Interviewer: The target is a PemK/MazF family toxin from a type II toxin-antitoxin system of Halolamina. Its site is a surface of strands and loops, and the binder is an 83-residue minibinder.

Target sequence: MREIRNGDVIWSEDLYKDGNAGRPLLVIGNAEMTEHGMQFVCVNLTSRGYHEHSIAIKEGEYEDAPLPLESHALPWVFQTLSREHVRSYKTCIVAEKLRTITEAARSYLGREA

Starting binder: MREFLVDFTPFGLPAQRVTIDVRRSGNVTIVIAKMPDGRKLALSKRGDKPAVPPDLYDDDDEIPAPDVDANAVFDLLLRLAAQ

Folding the sequences together gives this model.
Amino acid sequence: MREIRNGDVIWSEDLYKDGNAGRPLLVIGNAEMTEHGMQFVCVNLTSRGYHEHSIAIKEGEYEDAPLPLESHALPWVFQTLSREHVRSYKTCIVAEKLRTITEAARSYLGREA
Amino acid sequence: MREFLVDFTPFGLPAQRVTIDVRRSGNVTIVIAKMPDGRKLALSKRGDKPAVPPDLYDDDDEIPAPDVDANAVFDLLLRLAAQ
Repeated sequence: MREIRNGDVIWSEDLYKDGNAGRPLLVIGNAEMTEHGMQFVCVNLTSRGYHEHSIAIKEGEYEDAPLPLESHALPWVFQTLSREHVRSYKTCIVAEKLRTITEAARSYLGREA
Repeated sequence: MREFLVDFTPFGLPAQRVTIDVRRSGNVTIVIAKMPDGRKLALSKRGDKPAVPPDLYDDDDEIPAPDVDANAVFDLLLRLAAQ
């Protein structure tokens, strides 16, 4: 079992869909809960490029094999997971790209219209 | 142009005809099986390392793949595409 780190792309269970449903997520934060385990702060990934301000992750920005379809991070779409909801590790992105996406995600926190 | 009949039972789907696209870049190989309804099963592998787990992709939504033997699926699709 691989230790999940920031920058990892994981496949997780989608609690709102049937059975084997899930989605790829980019891990941008880890929190160790006292005596209970890891919580992961993630942003959504999508193969769709329509979203204004989404961040494309290019083939050269993966440390392992790239995702097969061009993927875009949605830094305003957060999900928090426990370890039991992580089904598998898929790949990881390079540190520079992780920093870029994390900073974008941070910029959405506390933002007012 | 070429279609292959593939058994998608491990994904909860019936056997169906797909087209298979293989793309290589450096030591990365990407294999994509496109179903008639537009859904895609996609895998990638870097060098001789194990393939990452496959995803099913939908044009409208991301559809997860169940846990499967990614190397077996990768090898099967490559073998079919090489015919």

Designer: Every structure and every change in binding we discuss is predicted, not measured. Each design mutates the baseline, meaning the best binder so far, and is compared with it.

Interviewer: Would changing arginine 23 to lysine improve on the starting binder?

Designer: No, it's predicted to be a lateral move, so the baseline stays. The mutation preserves a positive charge in the binder's second strand. Neither version can be placed reliably on the target, so there are no contacts to compare.

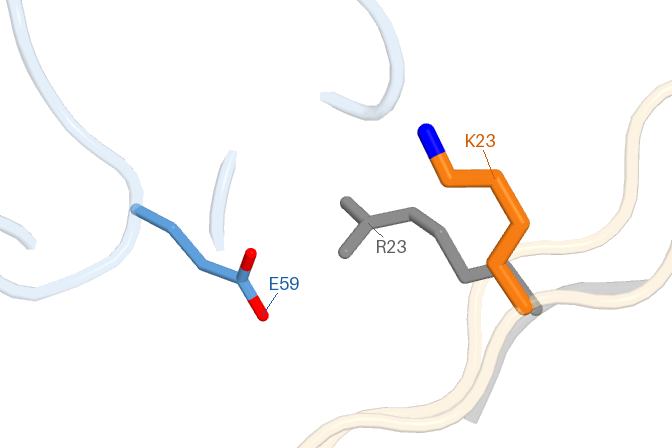
Arginine 23 to lysine, with the old side chain in gray, the new one in orange and target Glu59 in blue. Dashes in these pictures mark polar contacts in a single prediction; a bond that most other predictions lack is treated as absent in the text.

Interviewer: Does predicted binding survive arginine 46 to tryptophan intact?

Designer: No, it weakens. A flexible, charged side chain in the fourth strand becomes a bulky aromatic one. With both placements uncertain, I can't tie the loss to any contact.

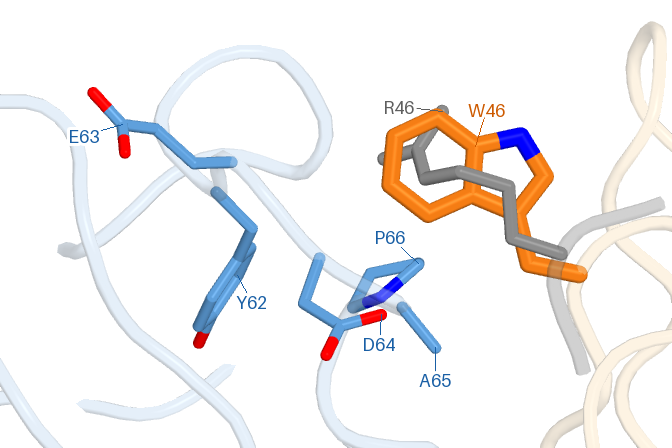
Arginine 46 to tryptophan, with target residues Tyr62 through Pro66.

Interviewer: Does valine 52 to alanine give the target a stronger partner?

Designer: No, a weaker one is predicted. The mutation trims hydrophobic surface from a binder loop, but neither version has a dependable position that would explain the result.

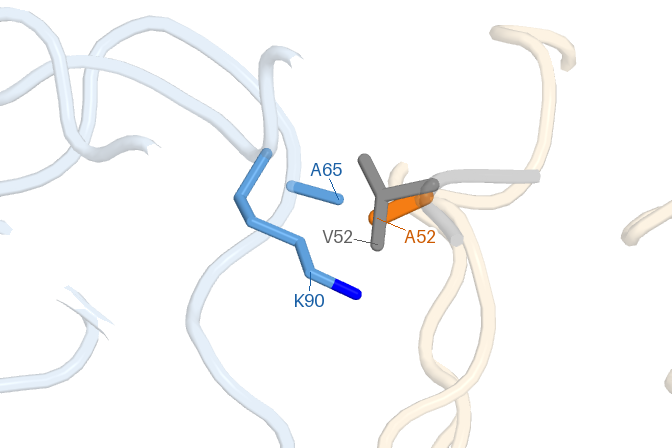
Valine 52 to alanine, with target Ala65 and Lys90.

Interviewer: Is alanine 42 to glutamate affinity-enhancing, affinity-reducing or neutral?

Designer: Affinity-reducing, as modelled. It adds size and negative charge to the fourth strand. How the binder sits is still unresolved, so the cause is too.

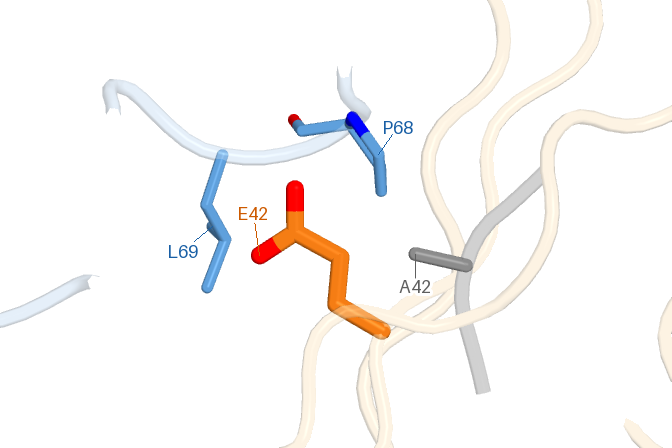
Alanine 42 to glutamate, with target Pro68 and Leu69.

Interviewer: Arginine 23 to glutamine with leucine 43 to tryptophan: gain, loss or wash?

Designer: A predicted loss. The second strand gives up a charge and the fourth gains a large ring system. There are no trustworthy contacts before or after, and I can't separate the two effects.

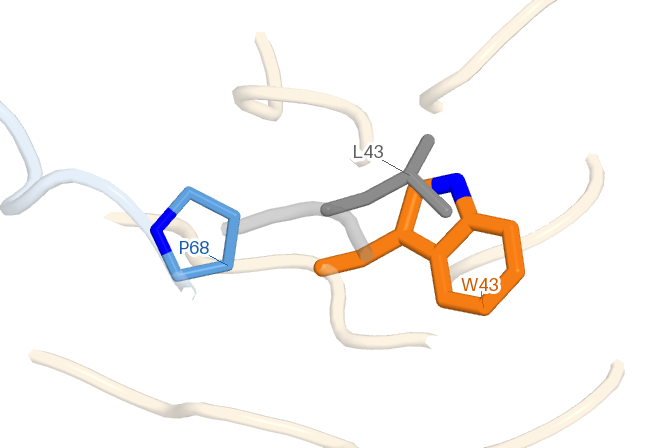
Leucine 43 to tryptophan, with target Pro68.

Interviewer: How does alanine 51 to proline, together with proline 64 to alanine, compare with the baseline?

Designer: It outperforms it in predicted affinity and becomes the new baseline. The binder now has a credible position on the target. Its Pro51, in a loop, makes no consistent contact, while its Ala64, in the sixth strand, only grazes target Asn20. That hardly explains the gain. Proline restricts the backbone, so either mutation might act through the shape of the chain.

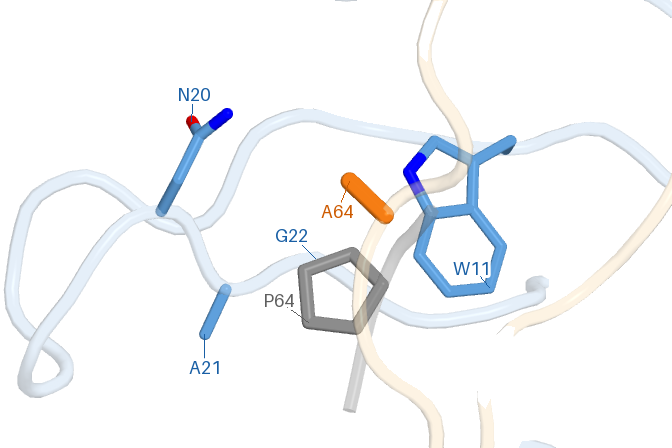
Proline 64 to alanine, with target Trp11, Asn20, Ala21 and Gly22.

Interviewer: Would adopting alanine 42 to threonine and arginine 46 to lysine be an improvement?

Designer: No, a large predicted setback. In the baseline, binder Ala42 rests against target Pro68. Binder Arg46 hydrogen-bonds to the backbone of target Tyr62 and Asp64 and lies against target Ala65. The mutant has no reliable placement. Threonine may crowd the proline, or lysine may fail to reproduce arginine's spread of hydrogen bonds.

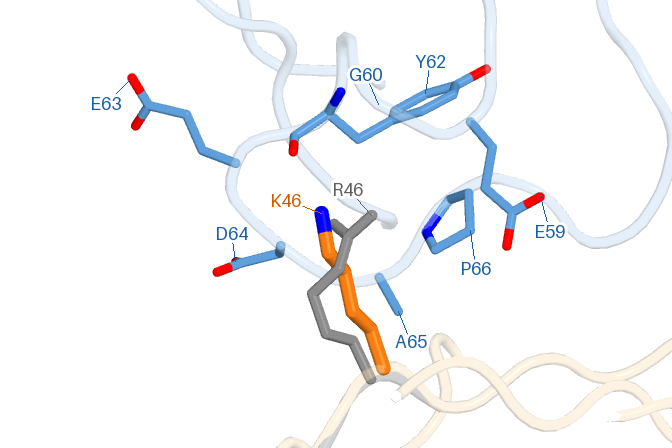
Arginine 46 to lysine, overlaid on the earlier pose, with target Tyr62, Asp64 and Ala65.

Interviewer: Does binding hold up under proline 54 to leucine?

Designer: No, it's predicted to weaken sharply, and the binder's position becomes uncertain. Its Pro54, in the fifth strand, only brushes target Lys90, too little to explain such a drop. The ring's stiffness may help position its neighbours.

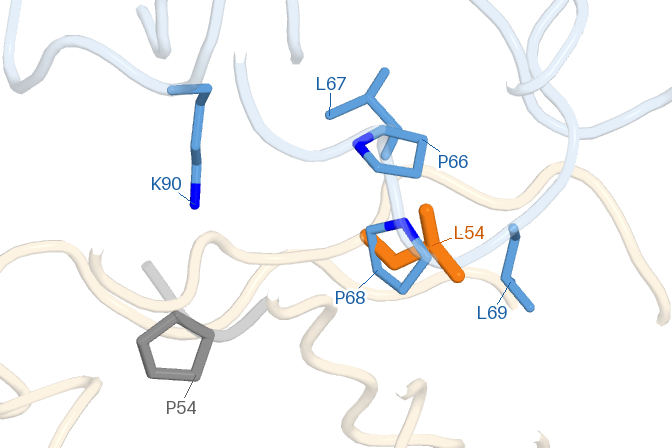
Proline 54 to leucine, overlaid on the earlier pose, with target Pro66 through Leu69 and Lys90.

Interviewer: Does arginine 46 to glycine make a stronger partner than the baseline?

Designer: No, a far weaker one in the prediction, with no settled position. Glycine removes the side chain that bonds to the backbone of target Tyr62 and Asp64, and may also loosen the strand. Since this mutation comes alone, it suggests the arginine is an anchor.

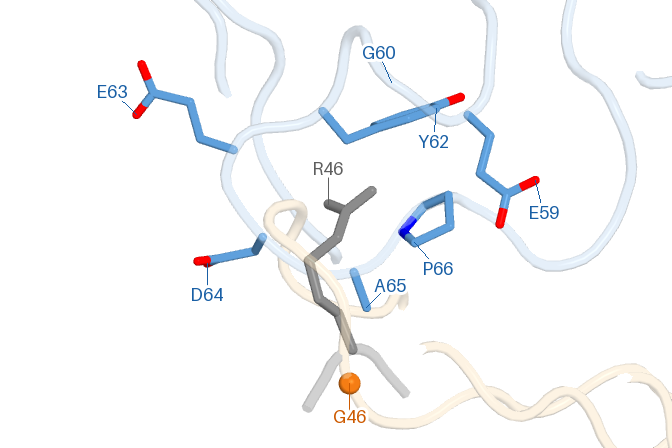
Arginine 46 to glycine, overlaid on the earlier pose, with target Tyr62, Asp64 and Ala65.

Interviewer: How would you classify valine 52 to alanine combined with isoleucine 63 to lysine?

Designer: Strongly affinity-reducing, by prediction. Binder Val52 nestles against target Ala65 and Lys90, while binder Ile63, in the sixth strand, skims target Trp11, Asn20 and Gly22. Afterwards, no placement is convincing. Lost valine packing would fit the earlier setback with alanine alone, but the new lysine could also contribute.

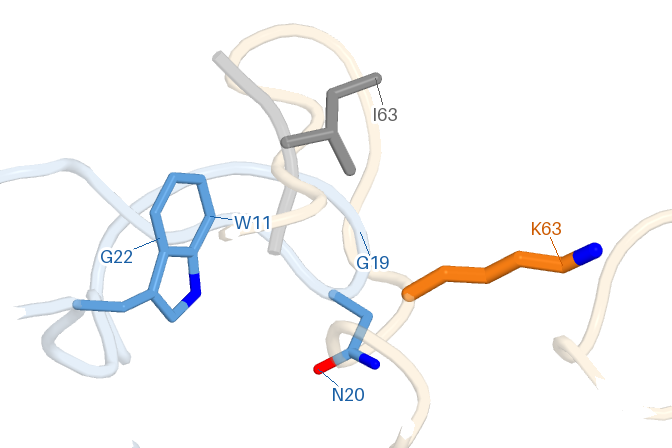
Isoleucine 63 to lysine, overlaid on the earlier pose, with target Trp11, Asn20 and Gly22.

Interviewer: Quick check on arginine 46 to asparagine plus aspartate 61 to tyrosine: gain, loss or wash?

Designer: A heavy predicted loss, leaving the binding arrangement unclear. Asparagine is probably too short to replace the arginine's bonds to the target backbone. Binder Asp61, in the sixth strand, has no persistent contact beforehand, though that doesn't show tyrosine is harmless there.

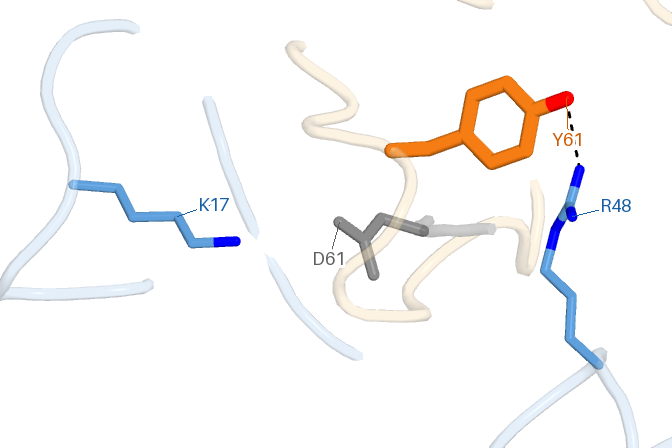
Aspartate 61 to tyrosine, with target Lys17 and Arg48.

Interviewer: How does glutamate 62 to tyrosine compare in affinity?

Designer: It's predicted to beat the baseline, and it carries forward. The glutamate, in the sixth strand, scarcely reaches target Gly22. The tyrosine packs against target Trp11, Arg23, Pro24, Thr46 and Ser47, and hydrogen-bonds to target Ser71. This patch seems to suit a broad ring with a polar tip. The backbone of binder Asp60 also gains a hydrogen bond to target Ser47.

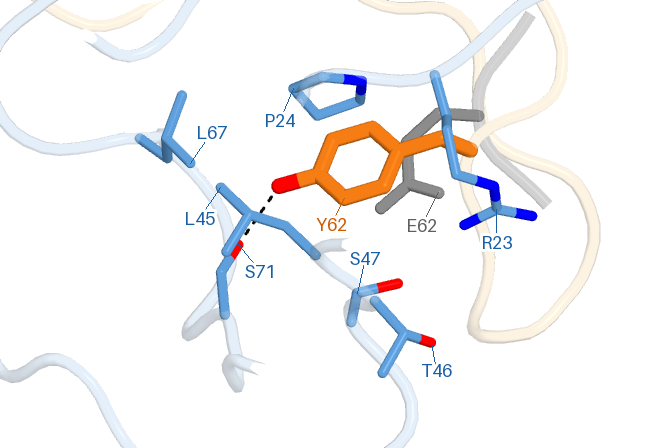
Glutamate 62 to tyrosine, with target Arg23, Pro24, Thr46, Ser47 and Ser71.

Interviewer: Would switching to a design with arginine 46 to lysine and alanine 64 to lysine help?

Designer: No, it's a major computed setback, without a dependable pose. In this baseline, binder Arg46 bonds to the backbone of target Glu59 and Asp64, and binder Ala64 sits against target Asn20. Both designs with lysine at binder position 46 fare badly, hinting that charge alone is insufficient, but each includes another mutation.

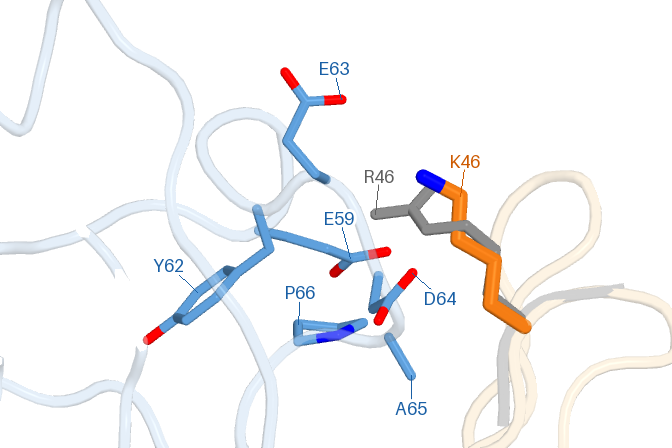
Arginine 46 to lysine, overlaid on the earlier pose, with target Glu59, Asp64 and Ala65.

Interviewer: Does binding come through aspartate 60 to phenylalanine intact?

Designer: No, modelled binding weakens. The aspartate, in a binder loop, leans on target Arg48 and bonds through its backbone to target Ser47. Phenylalanine makes only glancing contact with either. Binder Asp61 picks up packing with target Thr46 and a hydrogen bond to target Ser47, apparently too little to compensate. A small acidic residue may simply fit better beside that arginine.

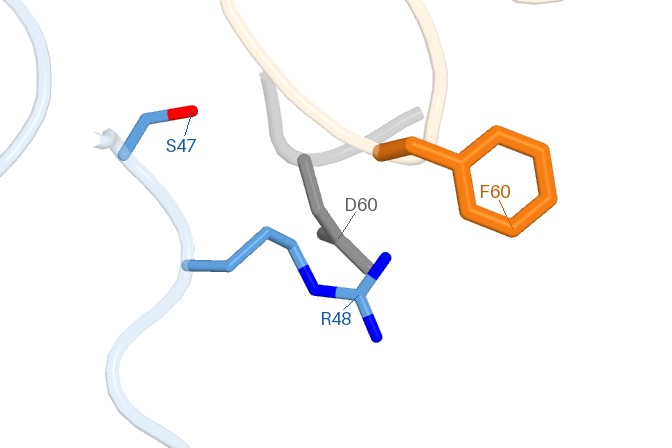
Aspartate 60 to phenylalanine, with target Ser47 and Arg48.

Interviewer: Does the target get a stronger partner from serine 44 to tyrosine?

Designer: No, a much weaker one is expected. Binder Ser44, in the fourth strand, hydrogen-bonds to the backbone of target Pro66 and tucks against target Pro68. With tyrosine, the binder can't be placed with confidence. The ring is probably too large for such a close approach, even though it also carries a hydroxyl.

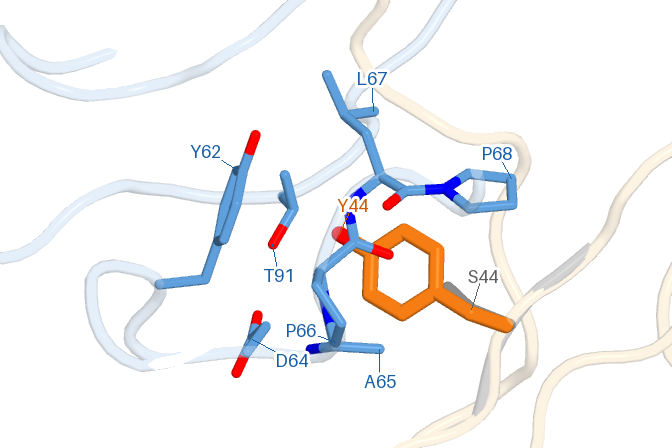
Serine 44 to tyrosine, overlaid on the earlier pose, with target Pro66, Leu67 and Pro68.

Interviewer: Classify isoleucine 30 to leucine with lysine 45 to tyrosine: enhancing, reducing or neutral?

Designer: It greatly reduces predicted affinity, and the pose becomes doubtful. Binder Ile30, in the third strand, meets target Pro68, while binder Lys45, in the fourth, hardly contacts target Ala65. Altered branching could spoil the fit against the proline, or the aromatic ring could disturb its own strand. Neither is tested alone.

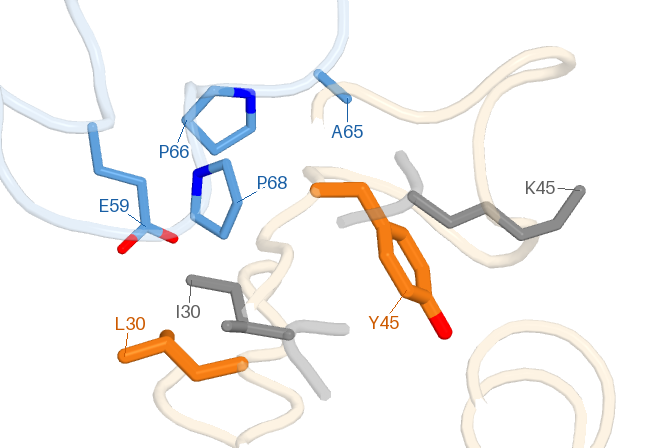
Isoleucine 30 to leucine and lysine 45 to tyrosine, overlaid on the earlier pose, with target Glu59, Ala65, Pro66 and Pro68.

Interviewer: Aspartate 61 to glutamate: gain, loss or wash?

Designer: A predicted gain, giving a new baseline. The aspartate forms a salt bridge with target Arg23, hydrogen-bonds to target Thr46 and rests on target Arg48. Glutamate gives up the salt bridge but keeps the rest, adding packing against Thr46 and hydrogen bonds to target Ser47, including its backbone. The extra reach seems to suit this loop. Elsewhere, binder Ser44 now packs against target Pro66, and binder Lys49 against target Asp64.

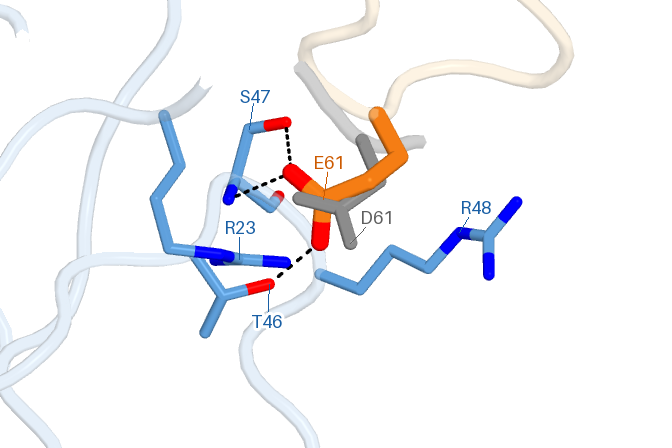
Aspartate 61 to glutamate, with target Arg23, Thr46, Ser47 and Arg48.

Interviewer: How does tyrosine 57 to arginine stand against that baseline?

Designer: It falls far short in predicted affinity. Binder Tyr57, in the fifth strand, lies against target Leu69, whereas the arginine design has no clear placement. A charged, flexible side chain is probably a poor substitute for a ring covering a hydrophobic leucine.

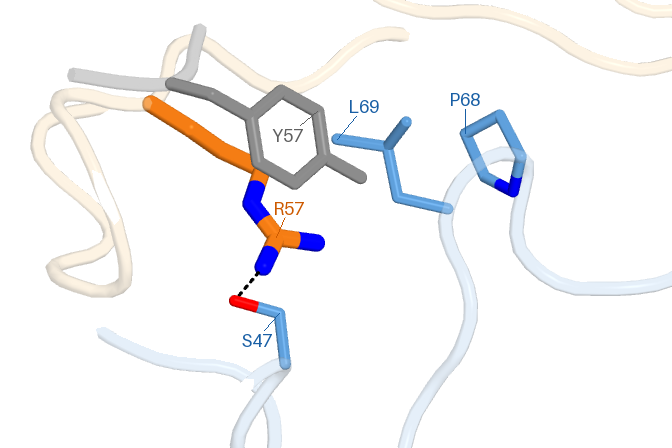
Tyrosine 57 to arginine, overlaid on the earlier pose, with target Ser47, Pro68 and Leu69.

Interviewer: Would taking proline 53 to leucine and aspartate 55 to phenylalanine improve on the baseline?

Designer: Yes, it's a predicted improvement, and both are kept. The old residues, in the fifth strand, both engage target Lys90: proline through packing and a backbone hydrogen bond, aspartate through a salt bridge. Now binder Leu53 packs against target Ala65, Lys90 and Thr91, and binder Phe55 against target Trp11, Leu67, Pro68 and Lys90. Broader nonpolar contact appears to outweigh the lost polar bonds, though neither mutation can take the credit alone.

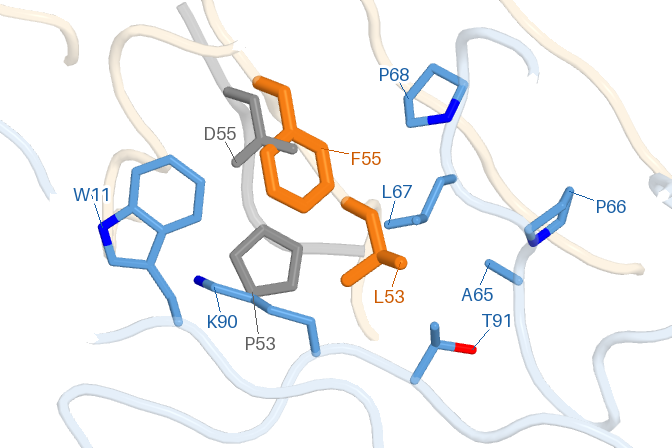
Proline 53 to leucine and aspartate 55 to phenylalanine, with target Trp11, Ala65, Leu67, Pro68, Lys90 and Thr91.

Interviewer: Which design is best overall?

Designer: That one, with far better predicted binding than the start and a confidently modelled interface. It carries alanine 51 to proline, proline 53 to leucine, aspartate 55 to phenylalanine, aspartate 61 to glutamate, glutamate 62 to tyrosine and proline 64 to alanine.

Its sequence: MREFLVDFTPFGLPAQRVTIDVRRSGNVTIVIAKMPDGRKLALSKRGDKPPVLPFLYDDDEYIAAPDVDANAVFDLLLRLAAQ

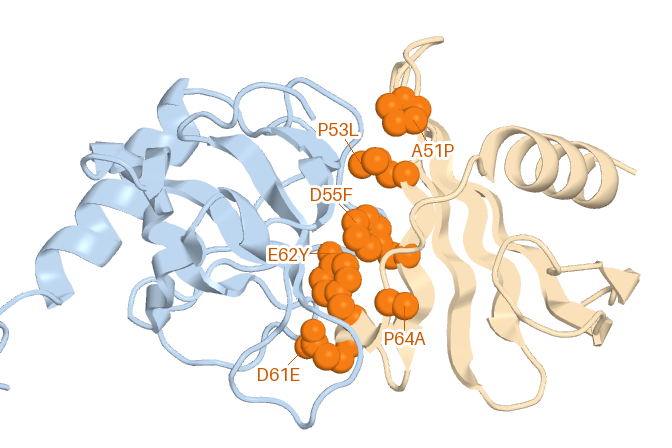
The whole final complex, with the target pale blue, the binder pale orange and the side chains that differ from the start as orange spheres.

Interviewer: What does this target want from a binder?

Designer: The predictions favor aromatic and hydrophobic cover: binder Phe55 and Tyr62 against target Trp11, with that tyrosine also bonding to target Ser71, binder Leu53 beside target Lys90, and binder Tyr57 over target Leu69.

Along the target loop from Glu59 to Pro68, they favor hydrogen bonds to the backbone, from a long arginine at binder position 46 and a small serine at 44. Binder Ile30 and Ala42 meet target Pro68, and binder Lys49 pairs with target Asp64. Facing target Thr46 through Arg48, they favor the binder's acidic run of Asp59, Asp60 and Glu61, with Asp59 forming a salt bridge to that arginine.

They also favor keeping binder Pro54, and Pro51 together with Ala64, despite little direct contact. On the binder, they argue against replacing Arg46, putting bulky rings at 44 or 60, or trading the ring at 57 for a positive charge.